# Shaping a nanobody against a HalOD1 domain protein

The target is a HalOD1 output domain-containing protein from Halobacteriales.

Target sequence: MDNNSTSGGDDRSASLTEYTYEIGRDEAPSVAVVRTVCALTDTEPTDLEPLYETIDPEGLDGIFTGAKDTAGPKSLSFEFGGCDVTVTYDEIRVSLPDEGTQS

Starting nanobody, numbered sequentially rather than by an antibody scheme: QVQLQESGGGLVQPGGSLRLSCAASGFTSSLKAMGWFRQAPGKEREFVAASLLDVNATNYADSVKGRFTISTDNAKNTVYLQMNSLNSGDTAVYYCAAKESPELPLYLPSLYDYWGQGTQVTVSS

The structures and binding effects are computed, not measured, and may be mistaken.

## CDR2 and CDR3 along the target's strand

Problem: What happens when the starting nanobody, the first working design, takes the CDR2 swaps N56W and A57G?

Solution: The pair is expected to reduce affinity greatly. Binder N56 only grazes target T20 and Y21, as binder A57 does target Y19, T20 and L40. The mutant cannot be placed reliably on the target, and such light contacts do not explain why.

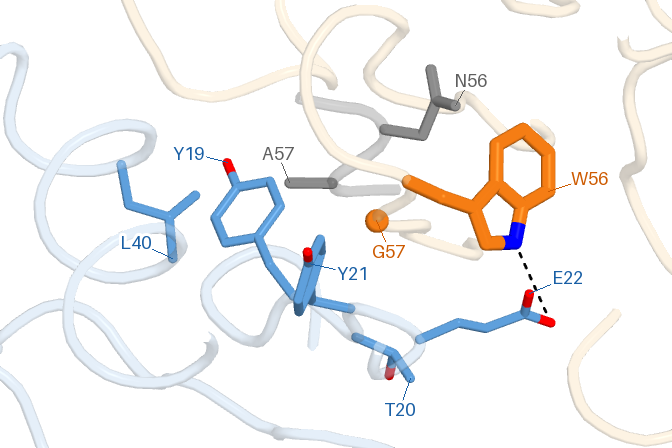
N56W and A57G near target Y19, T20 and Y21, with old side chains gray, new ones orange and target residues blue. Only one of the repeated predictions is pictured each time, with dashes for its possible hydrogen bonds; the text goes by what most predictions agree on, which may be fewer bonds.

Problem: How does the binder fare with N59Y in CDR2 and Y107L in CDR3?

Solution: This mutant is predicted to be strongly deleterious. Binder N59 normally hydrogen bonds to the backbone of target S15 and E18 and rests against L16 and Y19, while binder Y107 lies on target R12 and L16. No dependable arrangement emerges after the swaps. A tyrosine ring may not fit where the small amide reaches the backbone, though either swap could be responsible.

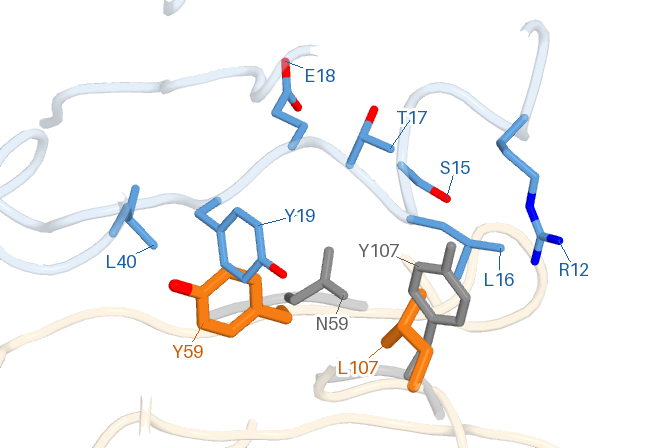
N59Y and Y107L laid onto the working design's pose, with target R12, S15, L16 and E18.

Problem: What if A57W and N59D in CDR2 accompany Y107L?

Solution: They are predicted to destabilize the complex severely, leaving its geometry uncertain. Tryptophan may crowd the space by target Y19 and L40. Aspartate lacks the hydrogen bond donor of binder N59 and would bring negative charge near target E18.

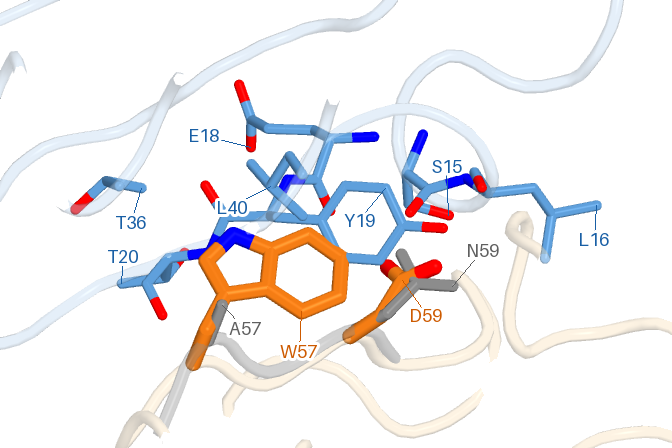
A57W and N59D laid onto the working design's pose, with target E18, Y19 and L40.

Problem: What comes of a new tyrosine in each loop, T58Y in CDR2 and L106Y in CDR3?

Solution: The combination is predicted to be harmful. Binder Y58 keeps the backbone pairing with target T20 and trades threonine's additional bond there for packing on T20 and E22 and a hydrogen bond to E22. Binder Y106 holds target Y19 as leucine did, but binder L104 slips off that ring, which may outweigh the gains.

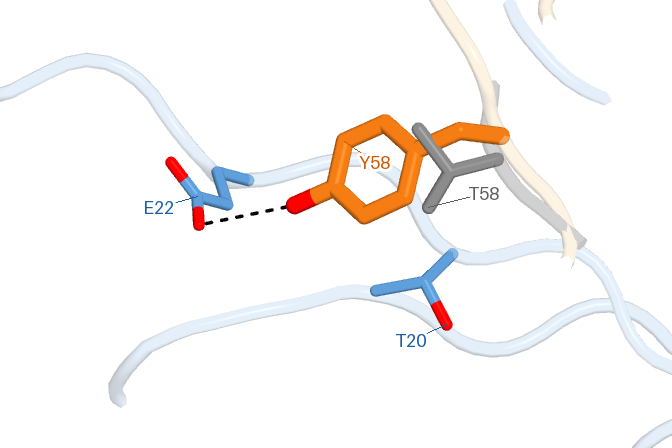
T58Y beside target T20 and E22.

## Around target Y19 and the helix end

Problem: What is the effect of L52R in CDR2 with L104G in CDR3?

Solution: These swaps are expected to reduce affinity. Binder R52 hydrogen bonds to the backbone of target A39 in place of leucine's packing. Glycine gives up the hold of binder L104 on target Y19, L40 and L96. Although binder A57 now meets target Y19, binder L106 loses its backbone bond to it. Uncovering this hydrophobic patch is a plausible cost.

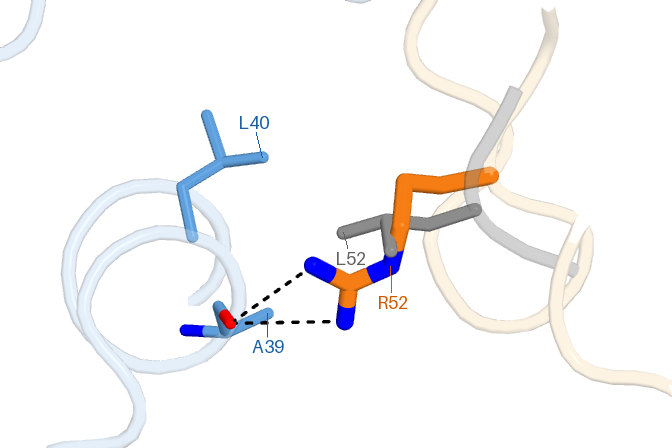
L52R beside target A39 and L40.

Problem: How does CDR3 respond to L104Y, P105G and L106A?

Solution: The mutant is predicted to destabilize the complex. Binder Y104 reaches only L96 of the target patch, G105 loses proline's faint touch on target Y19, and binder A106 packs there without the backbone bond. New packing by binder L52 on target Y19 and binder N59 on target E18 apparently cannot compensate, perhaps because the loop is looser.

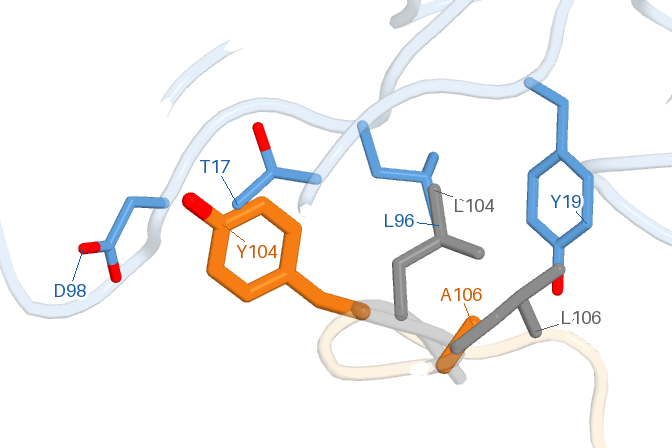
L104Y and L106A near target Y19 and L96, with the old binder laid onto the new pose.

Problem: What do the neighboring CDR2 swaps T58N and N59D do?

Solution: They are predicted to be very harmful. The original residues hydrogen bond along the target backbone at S15, E18 and T20, whereas the mutant has no trustworthy placement. Asparagine favors an extended strand less than threonine does, and aspartate may again be repelled by target E18.

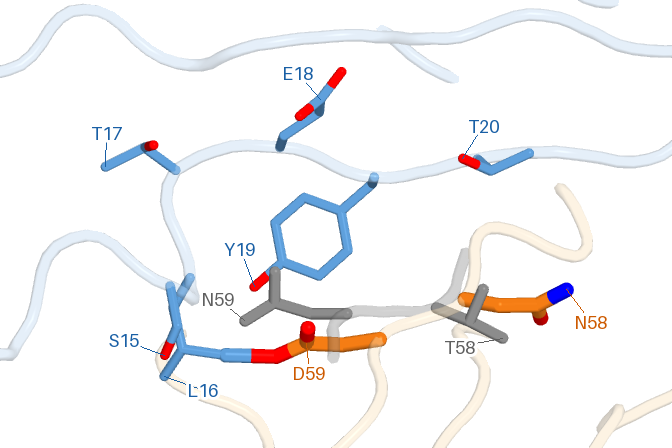
T58N and N59D with target S15, E18, Y19 and T20.

Problem: Where does T58S in CDR2 lead when joined by L104Y and P105T in CDR3?

Solution: The set is expected to reduce affinity sharply. Binder S58 retains only the backbone pairing with target T20, and binder T105 stays marginal. Binder Y104 exchanges its hydrophobic packing for a backbone bond to target Y19, while binder L106 loses its own such bond and V55 leaves target Y21. Tyrosine seems to fit this patch poorly.

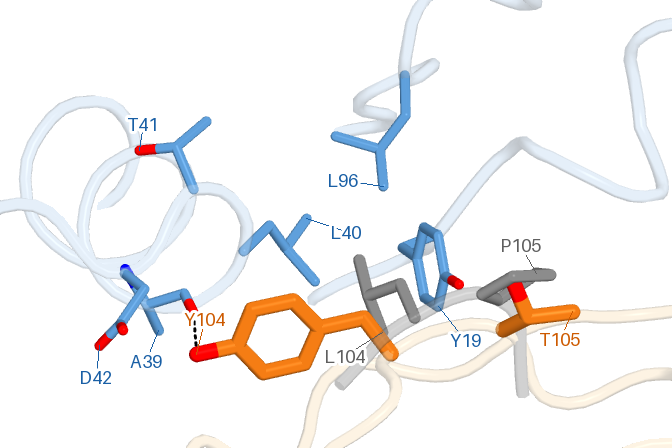
L104Y and P105T near target Y19, L40 and L96.

Problem: What about N59A in CDR2 and L104M in CDR3?

Solution: This pair is predicted to be highly deleterious, and no convincing complex is modelled. Alanine cannot make the side-chain bonds of binder N59 to target S15 and E18. Since methionine could still offer target L40 and L96 a hydrophobic surface, N59A is the likelier cause, though it is not tested alone.

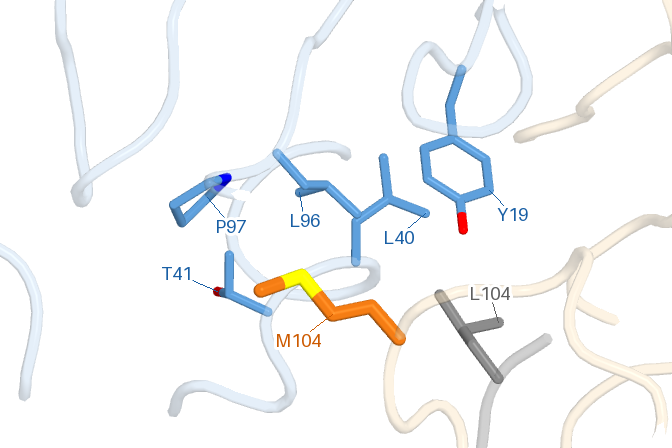
L104M with target Y19, L40 and L96.

Problem: What follows from enlarging CDR3 side chains through L106F and Y107W?

Solution: The swaps are predicted to destabilize the complex greatly. Binder L106 ordinarily sits on target Y19, and binder Y107 on target R12 and L16. Larger rings may not fit side by side, but the mutant's position is too uncertain to tell.

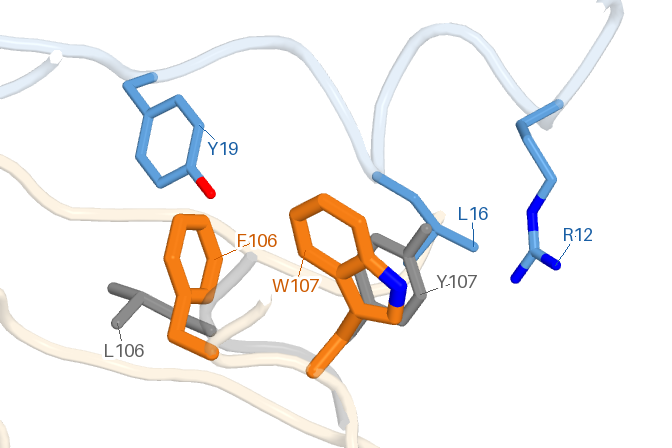
L106F and Y107W laid onto the working design's pose, with target R12, L16 and Y19.

Problem: How do A57T in CDR2 and L104V in CDR3 compare with the working design?

Solution: Together they are predicted to be neutral. Binder T57 packs against target Y19 and L40, which alanine only brushes, and binder V104 still covers target Y19, L40 and L96. A smaller branched hydrophobe thus appears adequate, at least alongside T57. The starting nanobody remains the working design.

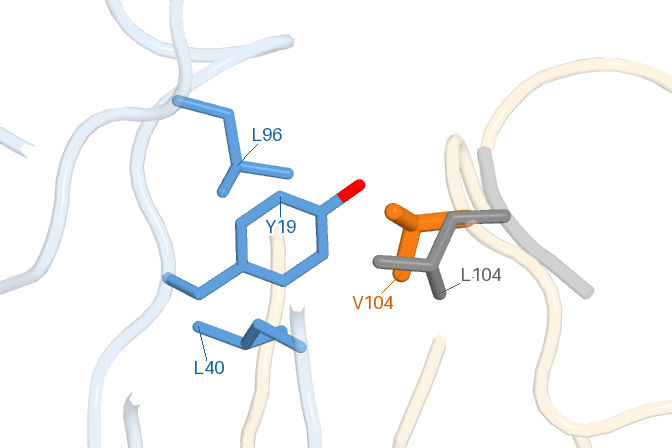
L104V against target Y19, L40 and L96.

Problem: What results from the consecutive CDR2 swaps N56Y, A57P and T58S?

Solution: They are expected to reduce affinity by a wide margin, with no reliable binding mode. Binder N56 and A57 scarcely meet the target, but they lead into the backbone pairing of binder T58 with target T20. Proline could distort that stretch, although its effect is not separated from the others.

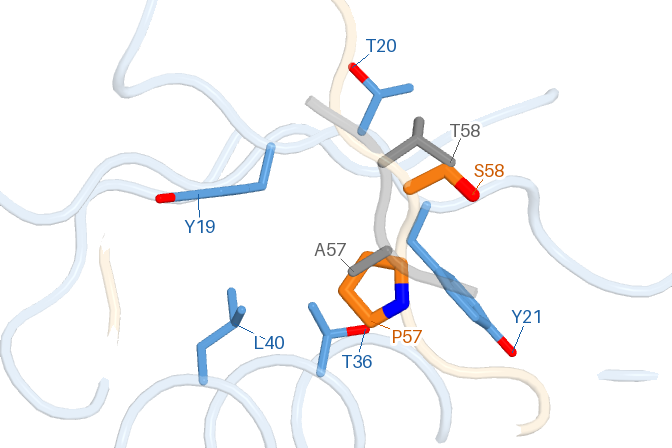
A57P and T58S near target Y19, T20 and Y21.

## The flanks of CDR3 and the CDR2 strand

Problem: What happens with P102M, L106F and Y107R, all in CDR3?

Solution: The mutant is predicted to be severely harmful. Binder M102 packs against target D42, which proline hardly reaches, and binder R107 leaves target R12 and L16 for a salt bridge with D98. However, binder F106 lacks the backbone bond to target Y19, and the nanobody shifts. Its A57 gains target L40, but its framework F47 leaves target L16, and its N59 and D62 lose bonds to target S15. The new contacts seem not to repay that displacement.

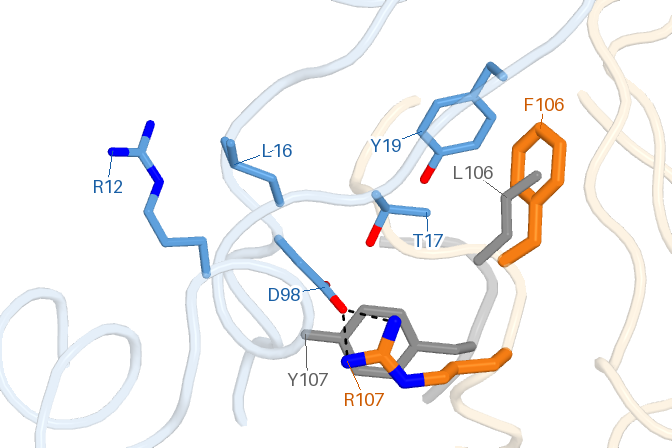
L106F and Y107R with target R12, L16, Y19 and D98.

Problem: How does the binder fare with N56L in CDR2 plus P102K and Y107M in CDR3?

Solution: These swaps are expected to enhance affinity, and the mutant becomes the working design. Binder K102 forms a salt bridge with target D42 and hydrogen bonds to the backbone of A39. Binder L56 remains peripheral, and M107 keeps target L16 while releasing R12. Elsewhere, binder A57 gains target L40 and binder T58 loses its additional bond to target T20. Lysine plausibly suits the exposed carbonyls and acidic neighbor at this helix end, but its contribution is not isolated.

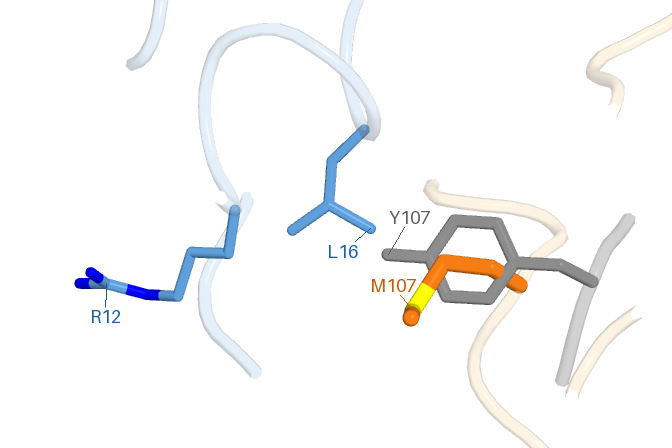
Y107M beside target R12 and L16.

Problem: What do L52M in CDR2 and M107I and L108S in CDR3 do to this new working design?

Solution: They are predicted to be deleterious. Binder L52 now packs against target A39 and L40, which methionine only skims. Binder I107 loses target L16 and merely brushes T17, while binder position 108 makes no lasting contact either way. Binder T58 regains its extra bond, but K102 loses its bond to target A39, suggesting a poorer fit on the helix.

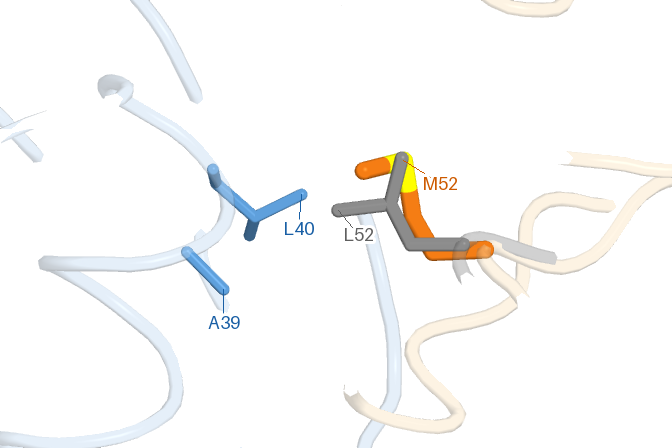
L52M beside target A39 and L40.

Problem: What is the effect of L56M and T58I in CDR2?

Solution: The pair is predicted to be beneficial and is carried into the working design. Binder M56 still just grazes target T20 and Y21, and binder I58 preserves the backbone pairing with target T20. Binder K102 adds packing on target A39, while binder N59 and D62 lose bonds to target S15. These contacts do not clearly explain the gain, though isoleucine's preference for strands may contribute.

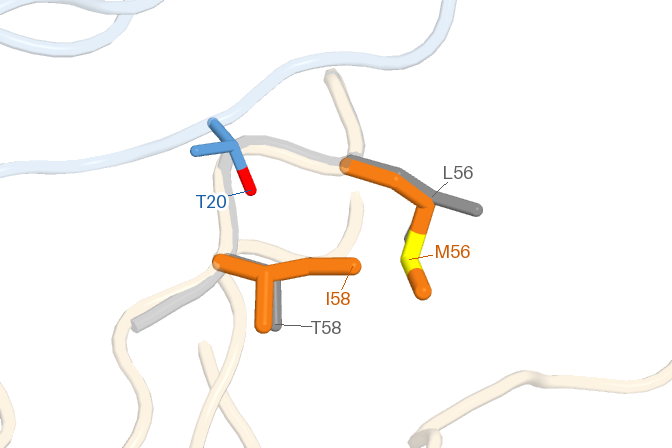
L56M and T58I near target T20.

Problem: What if I58T restores the CDR2 threonine while P105R changes CDR3?

Solution: This is predicted to destabilize the complex drastically, and the nanobody cannot be positioned with confidence. Threonine supports the pairing with target T20 in earlier working designs, so suspicion falls mainly on P105R. Binder P105 only brushes target T17, Y19 and D98, but its rigid ring may orient the flanking leucines.

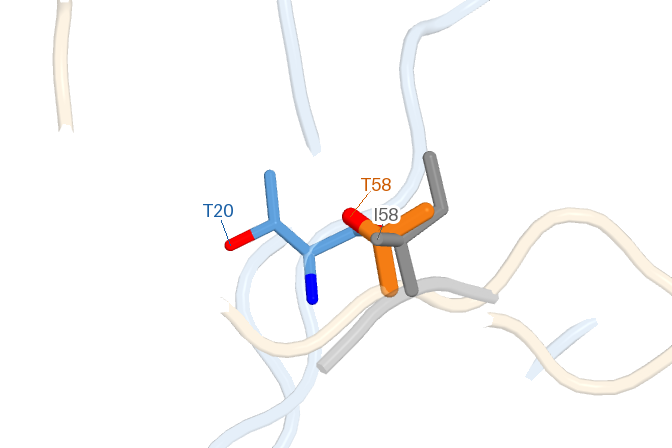
I58T beside target T20.

Problem: How does CDR2 respond to L52I and N59T?

Solution: The swaps are expected to reduce affinity and are not kept. Binder T59 retains the bond to the target E18 backbone and the packing on Y19, and adds T17. Binder I52, however, leaves target A39 and hardly reaches L40, and binder K102 loses its hold on target A39. As with methionine, replacing the leucine seems to unsettle the fit against the helix.

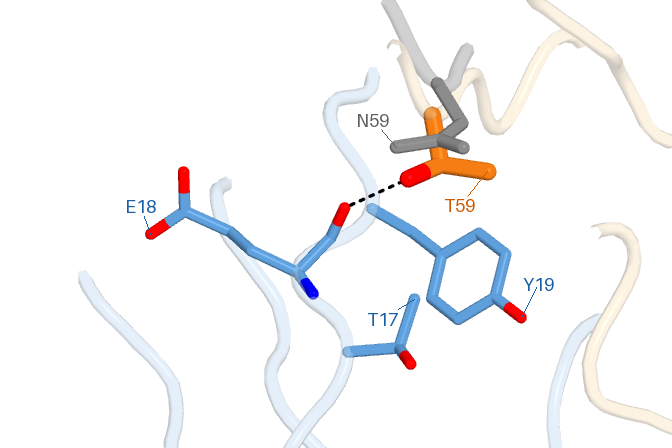
N59T with target T17, E18 and Y19.

## The whole interface

The best design overall carries N56M, T58I, P102K and Y107M. Together these swaps are expected to enhance affinity greatly over the start, and the interface is modelled with confidence.

Final nanobody: QVQLQESGGGLVQPGGSLRLSCAASGFTSSLKAMGWFRQAPGKEREFVAASLLDVMAINYADSVKGRFTISTDNAKNTVYLQMNSLNSGDTAVYYCAAKESKELPLMLPSLYDYWGQGTQVTVSS

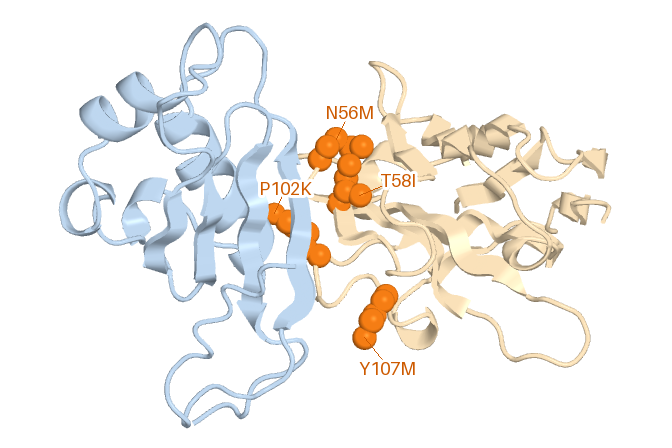
The final complex, with the target pale blue, the binder pale orange and side chains that differ from the start as orange spheres.

The predictions favor a binder that pairs with the target's strand while covering the adjacent helix end. Along the strand, binder position 58 bonds backbone to backbone with target T20 and suits a beta-branched residue such as isoleucine. Position 59 favors asparagine, which reaches the backbone of target E18 and rests on Y19.

At the helix, the predictions favor compact hydrophobic side chains: binder L52 on target A39 and L40, binder V55 on target Y21 and A39, and a small residue at binder 57 against target L40. Lysine at binder 102 offers a positive hydrogen bond donor to the target A39 backbone, near acidic D42. Binder 104 suits leucine, or perhaps valine, over target Y19, L40 and L96, followed by binder P105 and by L106, which both packs on target Y19 and bonds to it through the backbone.

Because the swaps come in groups, the cautions are inferences. The predictions disfavor aromatic rings at binder 57 to 59, 104 and 106, aspartate at 59, glycine in these contact loops, and replacement of L52 or P105. They favor new contacts that leave the strand pairing and the hydrophobic cover of target Y19 and L40 intact.